Researcher: One residue stands out on this target, a guanylate cyclase domain-containing protein from the Terrabacteria group: a helical glutamate that several residues of the nanobody reach at once. What does a surface built around it ask of a binder? These are the two starting sequences.
Target: MQTELPTGTVTFLFTDVEESTRLLAELGTAEYAEALQGHRVVIRAALATHGGSEVDTQGDAFFCAFASARAAVACAETVQSSLAAGPIRVRIGIHTGEALVVDHHYVGID
Starting nanobody: QVQLQESGGGLVQPGGSLRLSCAASGTDIGVLALGWYRQAPGKERELVASIYTEEEINYAESVEGRFTISRDNVKNTLYLQMNSLKPEDTAMYYCRDFVHGSWGQGTQVTVSS

Folding the sequences together gives this model.
């Protein structure tokens, strides 16, 4: 069950896979696909735990929204801890701003 | 570190059933993407079943309808229920954690008259 998109003061969390081209070359297509899918499971579980919303996911990148900065930071910590011993490492950026939702999309802040 | 240990293999007659277990330690199984693989002598290891979420479960065509993957988050254990076993199901069975790339040691399943 997905959380509704927050409005007003919103904290965004962005992730992408570090060195994805090198990882693909090292692991091969099948093993990389398994690892990439696994990292998506980790991120989605962390979102559920911390009350975040998945706004968009493209390839190896996530765009997520939280109603509070504290929740976003806690989510980022969970993601990094959960991935630490595996092959996938992610970069995480966090930004708080004012956001408006129209037709289930954020307007003017992305 | 995630550690995985399989059990439940054995010798069974064709048409029989076995339930394999994969006990996990070092993390919560509920946040992992997991699968069962098998390797018959002289063949490459092949994916048998995978569970990414309770709503995203996949099976190899050769086992669909006969095998069921599941997990118990309280016991931190992944299962493979194998029914209507055939001689071609004879293999070493392994569980794998797709997030960390960890493998178990394997448990042998032998289906023979």
């Amino acid at each position: 069950m997905q959380t509704e998109l927050p409005t007003g003061t919103v904290t965004f969390l962005f992730t992408d896979v570090e060195e994805s081209t090198r990882l693909l070359a090292e692991l091969g297509t099948a093993e990389y696909a398994e690892a990439l899918q696994g990292h998506r499971v980790v991120i989605r579980a962390a979102l559920a735990t911390h009350g975040g919303s998945e706004v968009d996911t493209q390839g190896d990148a996530f765009f997520c929204a939280f109603a509070s900065a504290r929740a976003a930071v806690a989510c980022a910590e969970t993601v990094q801890s959960s991935l630490a011993a595996g092959p996938i490492r992610v970069r995480i950026g966090i930004h708080t701003g004012e956001a408006l939702v129209v037709d289930h999309h954020y307007v003017g802040i992305d | 570190q995630v550690q995985l240990q399989e059990s439940g293999g054995g010798l069974v007659q064709p048409g029989g059933s076995l339930r394999l277990s994969c006990a996990a330690s070092g993390t919560d199984i509920g946040v992992l993407a997991l699968g069962w693989y098998r390797q018959a002598p002289g063949k490459e290891r092949e994916l048998v079943a995978s569970i990414y979420t309770e709503e995203e479960i996949n099976y190899a065509e050769s086992v669909e309808g006969r095998f069921t993957i599941s997990r118990d988050n309280v016991k931190n254990t992944l299962y493979l229920q194998m029914n209507s076993l055939k001689p071609e199901d004879t293999a070493m069975y392994y569980c794998r954690d797709f997030v960390h790339g960890s493998w178990g040691q394997g448990t042998q399943v032998t289906v023979s008259s």

Modeller: That glutamate is the target's E34. In the starting complex, the binder's R96 forms a salt bridge with it and with the target's E31, Y37 hydrogen-bonds to it, and F98 packs against it. Nearby, the target offers a mostly nonpolar helical face, including V41, V42 and A45, and a loop at A84 to P87. Structures and outcomes alike are computed, read from how a model rates the interface, and nothing here is measured.

Researcher: Start with a double mutant, E56T plus V99N. In the template, the binder's E56, in CDR2, hydrogen-bonds to the target's Q37, while V99, in CDR3, packs on the target's G38 and V42. What happens?

Modeller: It is predicted to diminish binding, so the template stays. The model settles on no reliable placement for either new side chain. Polar asparagine is probably a poorer match than valine for V42, but the two substitutions arrive together and their shares can't be separated.

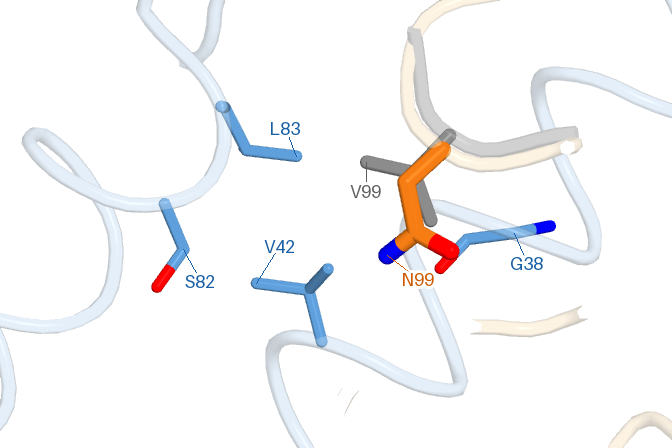
Close-up of V99N laid onto the template's pose, with the old side chain in gray, the new one in orange and the target's G38, V42, S82 and L83 in blue. Here and below, any dashes link polar atoms that lie close in one sampled model; the discussion ignores those that don't recur across predictions.

Researcher: Next, Y52W with F98Y. The binder's Y52, in CDR2, packs on the target's Q37 and V41; F98, in CDR3, packs on E34. Both positions stay aromatic.

Modeller: Binding is again predicted to diminish, and the template is unchanged. Neither new ring has a dependable position, so the contacts don't explain the loss. Keeping an aromatic ring is evidently not enough by itself.

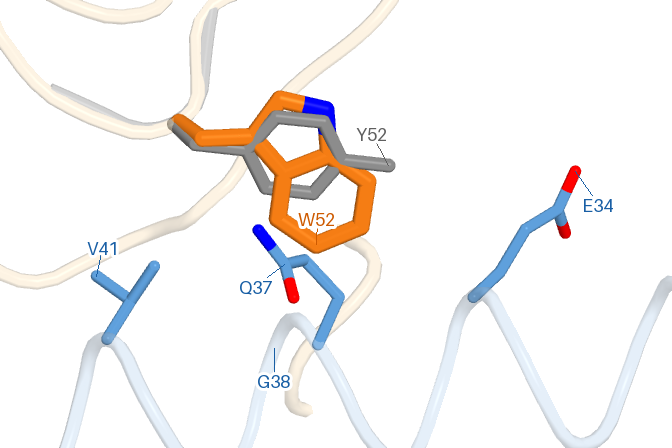
Close-up of Y52W laid onto the template's pose, with the target's E34, Q37, G38 and V41.

Researcher: Keep F98Y, but make position 52 an arginine: Y52R plus F98Y. The old contacts are the same, Y52 on the target's Q37 and V41 and F98 on its E34. Does a positive charge help here?

Modeller: This mutant is predicted to diminish binding strongly, and the template carries on. The new contacts can't be read with confidence. A likely factor is that charged arginine suits nonpolar V41 less well than tyrosine's ring does, though F98Y may contribute too.

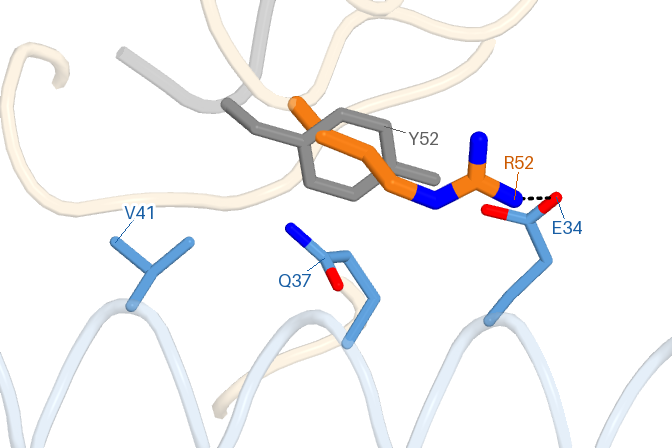
Close-up of Y52R, with the target's E34, Q37 and V41.

Researcher: Then Y52W alone, with F98 left in place. Tyrosine's contacts with the target's Q37 and V41 are what is at stake.

Modeller: A large predicted drop in binding follows, so Y52 stays in the template. Tryptophan's pose is uncertain. Its greater bulk may be hard to accommodate in this setting, but the contacts can't confirm that.

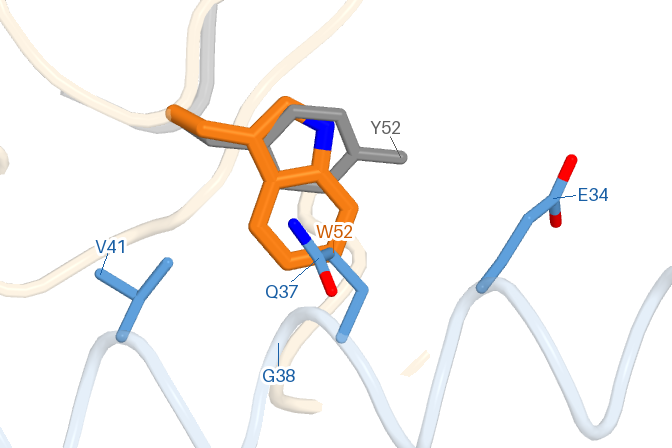
Close-up of Y52W as a single substitution, laid onto the template's pose, with the target's E34, Q37, G38 and V41.

Researcher: Now A33G together with F98Y. The binder's A33, in CDR1, packs on the target's V41, and F98 packs on E34.

Modeller: The pair is predicted to diminish binding, and neither substitution is kept. No trustworthy contacts emerge for G33 or Y98. Glycine has no side chain to offer V41, which may cost something, but F98Y is mixed into the same result.

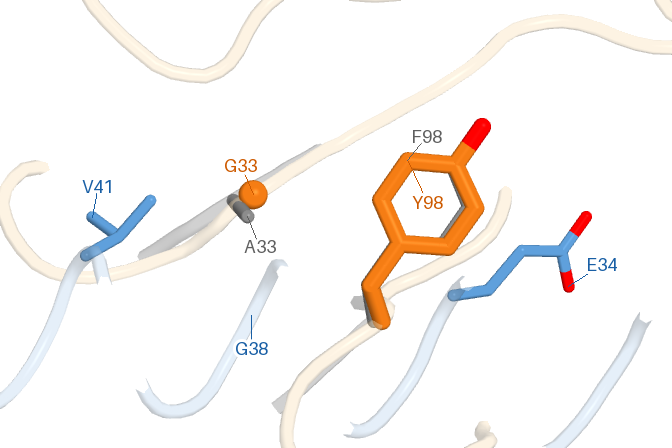
Close-up of A33G and F98Y, with the target's E34, G38 and V41.

Researcher: Consider G101L, near the end of CDR3. The binder's G101 makes no steady contact with the target. What does a leucine do there?

Modeller: It is predicted to boost binding, and G101L enters the template. L101 packs on the target's L27 and P87, two nonpolar residues that glycine leaves uncovered. The gain probably comes from that added nonpolar contact.

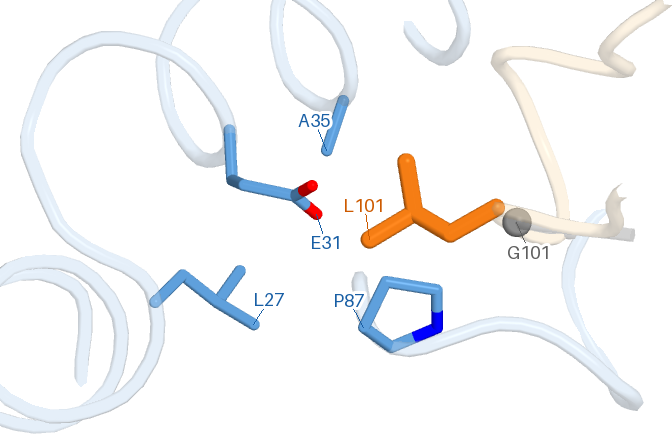
Close-up of G101L, with the target's L27, E31, A35 and P87.

Researcher: With L101 in place, take V99W. The binder's V99 still sits against the target's G38 and V42, and tryptophan is far larger.

Modeller: Predicted binding falls sharply, so V99 remains. The model gives no firm pose for W99. Size is the likely problem: a modest valine fits beside G38 and V42, and a tryptophan may not.

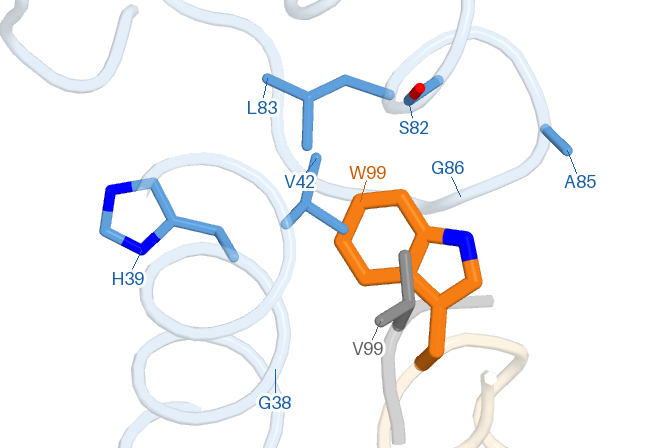
Close-up of V99W, with the target's G38, H39, V42, S82, L83, A85 and G86.

Researcher: Back to CDR1 with A33P. The binder's A33 packs on the target's V41, and proline is also nonpolar but more rigid.

Modeller: The mutant is predicted to diminish binding, and the template keeps A33. P33 actually touches both G38 and V41 on the target, so local contact isn't what is missing. The binder's neighboring V31 loses its packing on the target's A45, and proline's rigidity may be disturbing the loop.

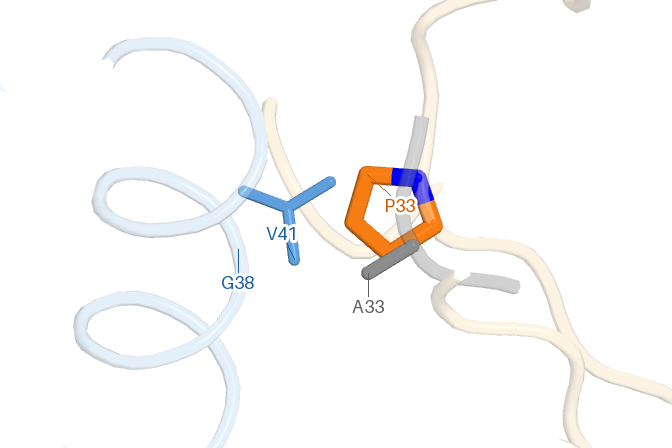
Close-up of A33P, with the target's G38 and V41.

Researcher: Another double mutant: Y52W with F98S. The binder's Y52 packs on the target's Q37 and V41, and F98 on E34. This time position 98 gives up its ring altogether.

Modeller: Binding is predicted to improve, and both substitutions join L101 in the template. W52 covers the same Q37 and V41. S98 packs on E34 and hydrogen-bonds to it, and L101 now reaches E34 as well. There are losses too: the binder's V31 leaves A45, and Y37 drops its hydrogen bond to E34. A small polar serine plausibly suits the acidic E34, but the gain belongs to the pair.

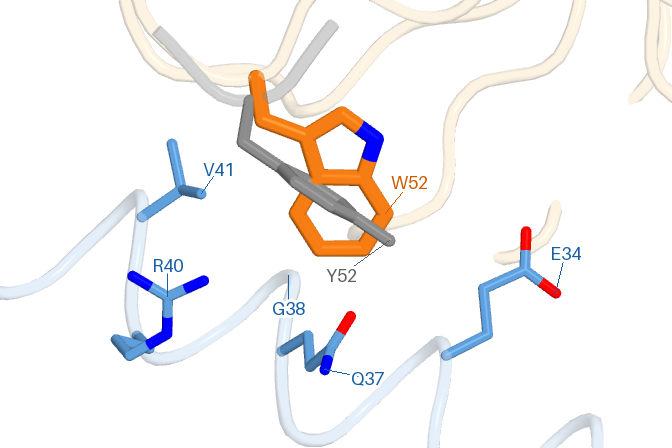
Close-up of Y52W, with the target's E34, Q37, G38, R40 and V41.

Researcher: From this new template, L32V plus L101S. The binder's L32, in CDR1, only grazes the target's V41. L101 now packs on L27, E31, E34, A35 and P87.

Modeller: That is predicted to diminish binding greatly, so both leucines stay. Neither replacement is placed with confidence. Serine is smaller and more polar than leucine, a likely handicap beside L27 and P87, though L32V can't be excluded as a contributor.

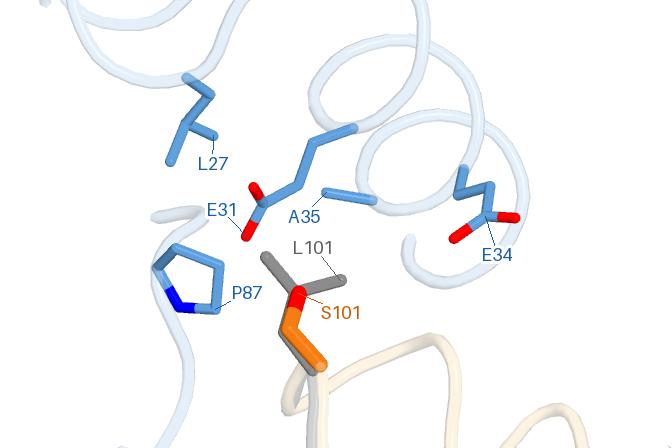
Close-up of L101S, with the target's L27, E31, E34, A35 and P87.

Researcher: Try L32Y with S98T. The binder's L32 has that slight touch on the target's V41, while S98 packs on E34 and hydrogen-bonds to it. Threonine keeps a hydroxyl group.

Modeller: The prediction is a steep loss of binding, and the template holds. Yet Y32 gains packing on the target's V42 and S82 plus a hydrogen bond to the backbone of S82, and the binder's R96 adds packing on E34. T98 still packs on E34 but no longer hydrogen-bonds to it. That loss may outweigh the gains, although this mutant alone can't say which substitution does the harm.

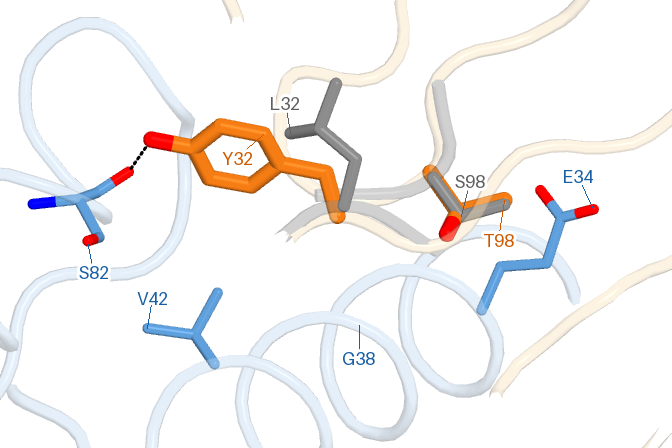
Close-up of L32Y and S98T, with the target's E34, G38, V42 and S82.

Researcher: What about G30R, also in CDR1? The binder's G30 has no steady contact with the target.

Modeller: Predicted binding is essentially unchanged, and the template keeps G30. R30 merely brushes the target's A45. With so little contact before or after, a neutral result is unsurprising.

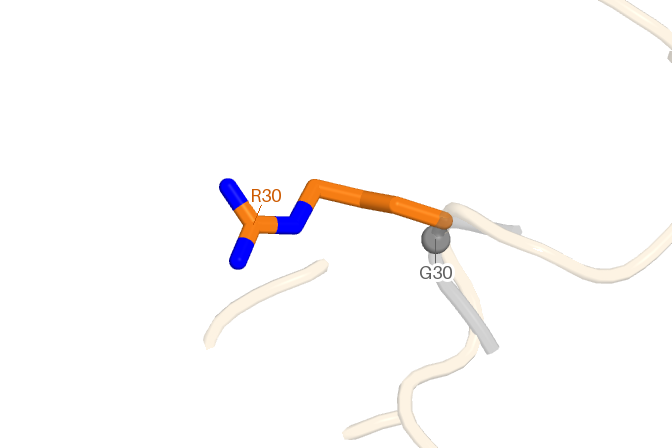
Close-up of G30R, where no target residue lies near enough to be drawn.

Researcher: Now L101G by itself, returning that position to glycine. The binder's L101 packs on the target's L27, E31, E34, A35 and P87.

Modeller: It is predicted to diminish binding severely, so L101 stays. The mutant's arrangement around G101 is not reliable, but glycine has no side chain with which to cover L27 and P87. This substitution is isolated, so the predicted cost belongs to losing the leucine.

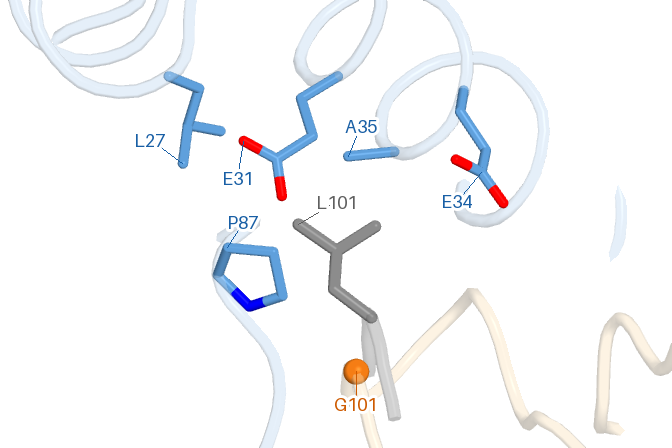
Close-up of L101G, with the target's L27, E31, E34, A35 and P87.

Researcher: And S98G alone? The binder's S98 packs on and hydrogen-bonds to the target's E34.

Modeller: Binding is predicted to fall a long way, and S98 is retained. G98 makes only faint contact with the target's E34, A35 and G38, and the binder's H100 loses its hydrogen bond to the backbone of A84. Losing serine's hydroxyl, and with it the bond to E34, is the likely main cost.

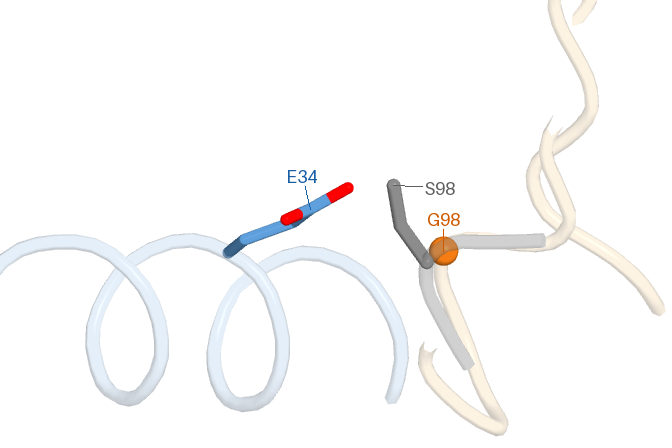
Close-up of S98G, with the target's E34.

Researcher: Then S98T, this time without any change at L32. The starting contacts are the same: packing on the target's E34 and a hydrogen bond to it.

Modeller: This too brings a large predicted loss, leaving the template as it is. T98 packs on E34 without the hydrogen bond. Since threonine also carries a hydroxyl, polarity alone isn't sufficient; its extra bulk may keep it from settling as serine does. S98T is therefore harmful without L32Y.

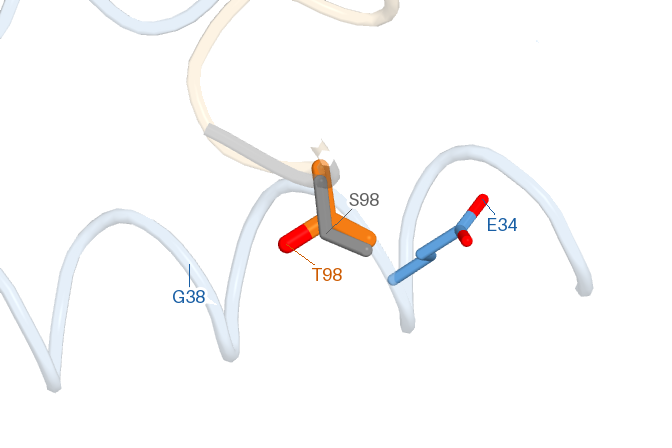
Close-up of S98T as a single substitution, with the target's E34 and G38.

Researcher: Next, V31M plus W52F. The binder's V31, in CDR1, packs on the target's S82 in the current template, and W52 packs on Q37 and V41.

Modeller: The double mutant is predicted to boost binding, and both substitutions are carried forward. M31 spreads over the target's V42, A45, A46, T78 and S82, while F52 keeps the contacts with Q37 and V41. Methionine's longer nonpolar side chain probably helps by covering more of the helical surface, but W52F may share the credit.

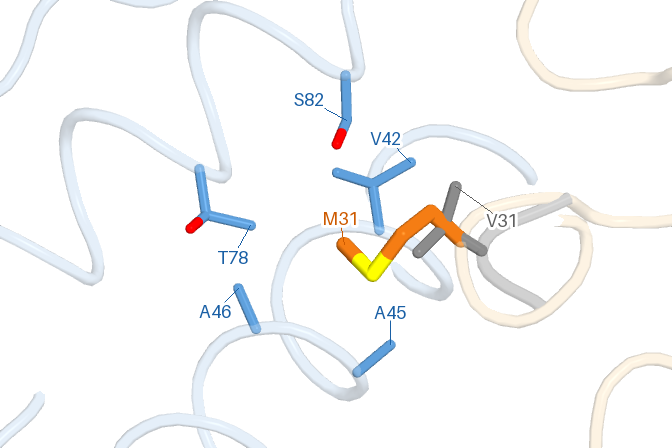
Close-up of V31M, with the target's V42, A45, A46, T78 and S82.

Researcher: Finally, R96K with H100N, both in CDR3. The binder's R96 forms salt bridges with the target's E31 and E34. H100 hydrogen-bonds to the backbone of S82 and A84 and packs on A85 and G86.

Modeller: Binding is predicted to diminish, so R96 and H100 stay. K96 keeps its positive charge but bridges only to E34. N100 hydrogen-bonds to the backbone of G86 and packs there, giving up its other partners, and the binder's M31 loses A46 and S82. Fewer polar links probably matter, with the two substitutions' shares unresolved.

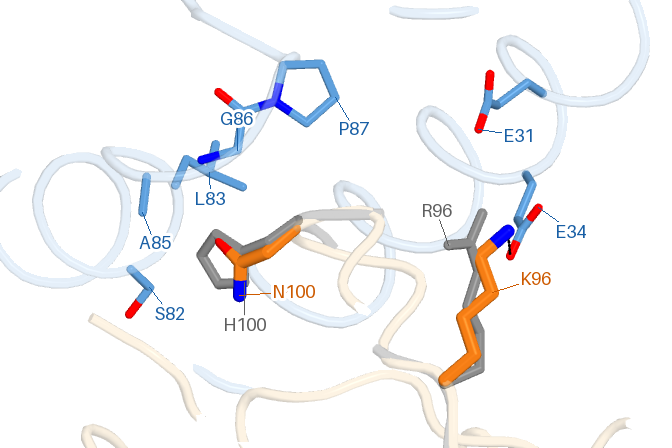
Close-up of R96K and H100N, with the target's E31, E34, S82, L83, A85, G86 and P87.

Researcher: So which design comes out on top?

Modeller: The template as it now stands, carrying V31M, Y52F, F98S and G101L relative to the start. Its binding is predicted to be far better than the starting design's, with a confidently modelled interface.
Final nanobody: QVQLQESGGGLVQPGGSLRLSCAASGTDIGMLALGWYRQAPGKERELVASIFTEEEINYAESVEGRFTISRDNVKNTLYLQMNSLKPEDTAMYYCRDSVHLSWGQGTQVTVSS

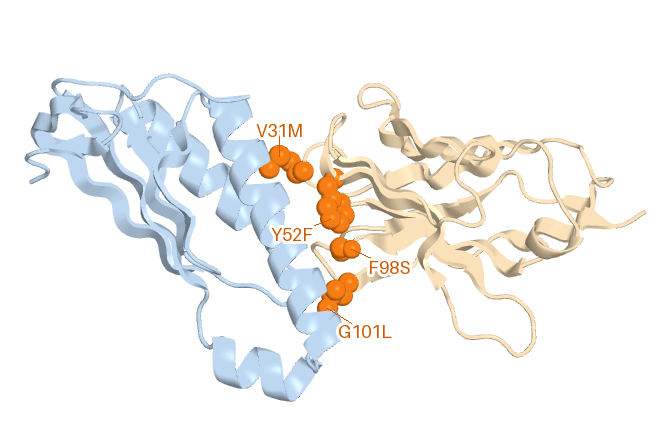
The whole final complex, with the target in pale blue, the binder in pale orange and the side chains that differ from the start as orange spheres.

Researcher: What, then, does this target want from a binder?

Modeller: The predictions favor a nonpolar side chain at binder position 101 to cover the target's L27 and P87. Leucine helps when added and costs dearly when removed, the clearest lesson here. At 98, with the rest of the later template in place, they favor serine against E34; glycine and threonine both lose its hydrogen bond.

At 99, a mid-sized nonpolar valine suits G38 and V42. Tryptophan is strongly disfavored, and asparagine looks poor, though it was only seen beside E56T. At 33, alanine is the safest choice against V41: proline is disfavored alone, glycine only in company with F98Y.

Researcher: And the less certain positions?

Modeller: Position 52 favors an aromatic residue over Q37 and V41, but context matters: tryptophan fails alone in the starting design and is accepted alongside S98 and L101. Arginine there looks unfavorable, with F98Y as a confounder. Methionine at 31 offers broad nonpolar coverage, its benefit not separated from that of F52. R96 and H100 are best kept together, one answering the acidic pair E31 and E34, the other the loop's backbone. Position 32 remains unresolved, and 30 seems indifferent to arginine.

The things to avoid are oversized side chains beside G38, lost nonpolar cover near L27 and P87, and the assumption that more contacts always mean better predicted binding.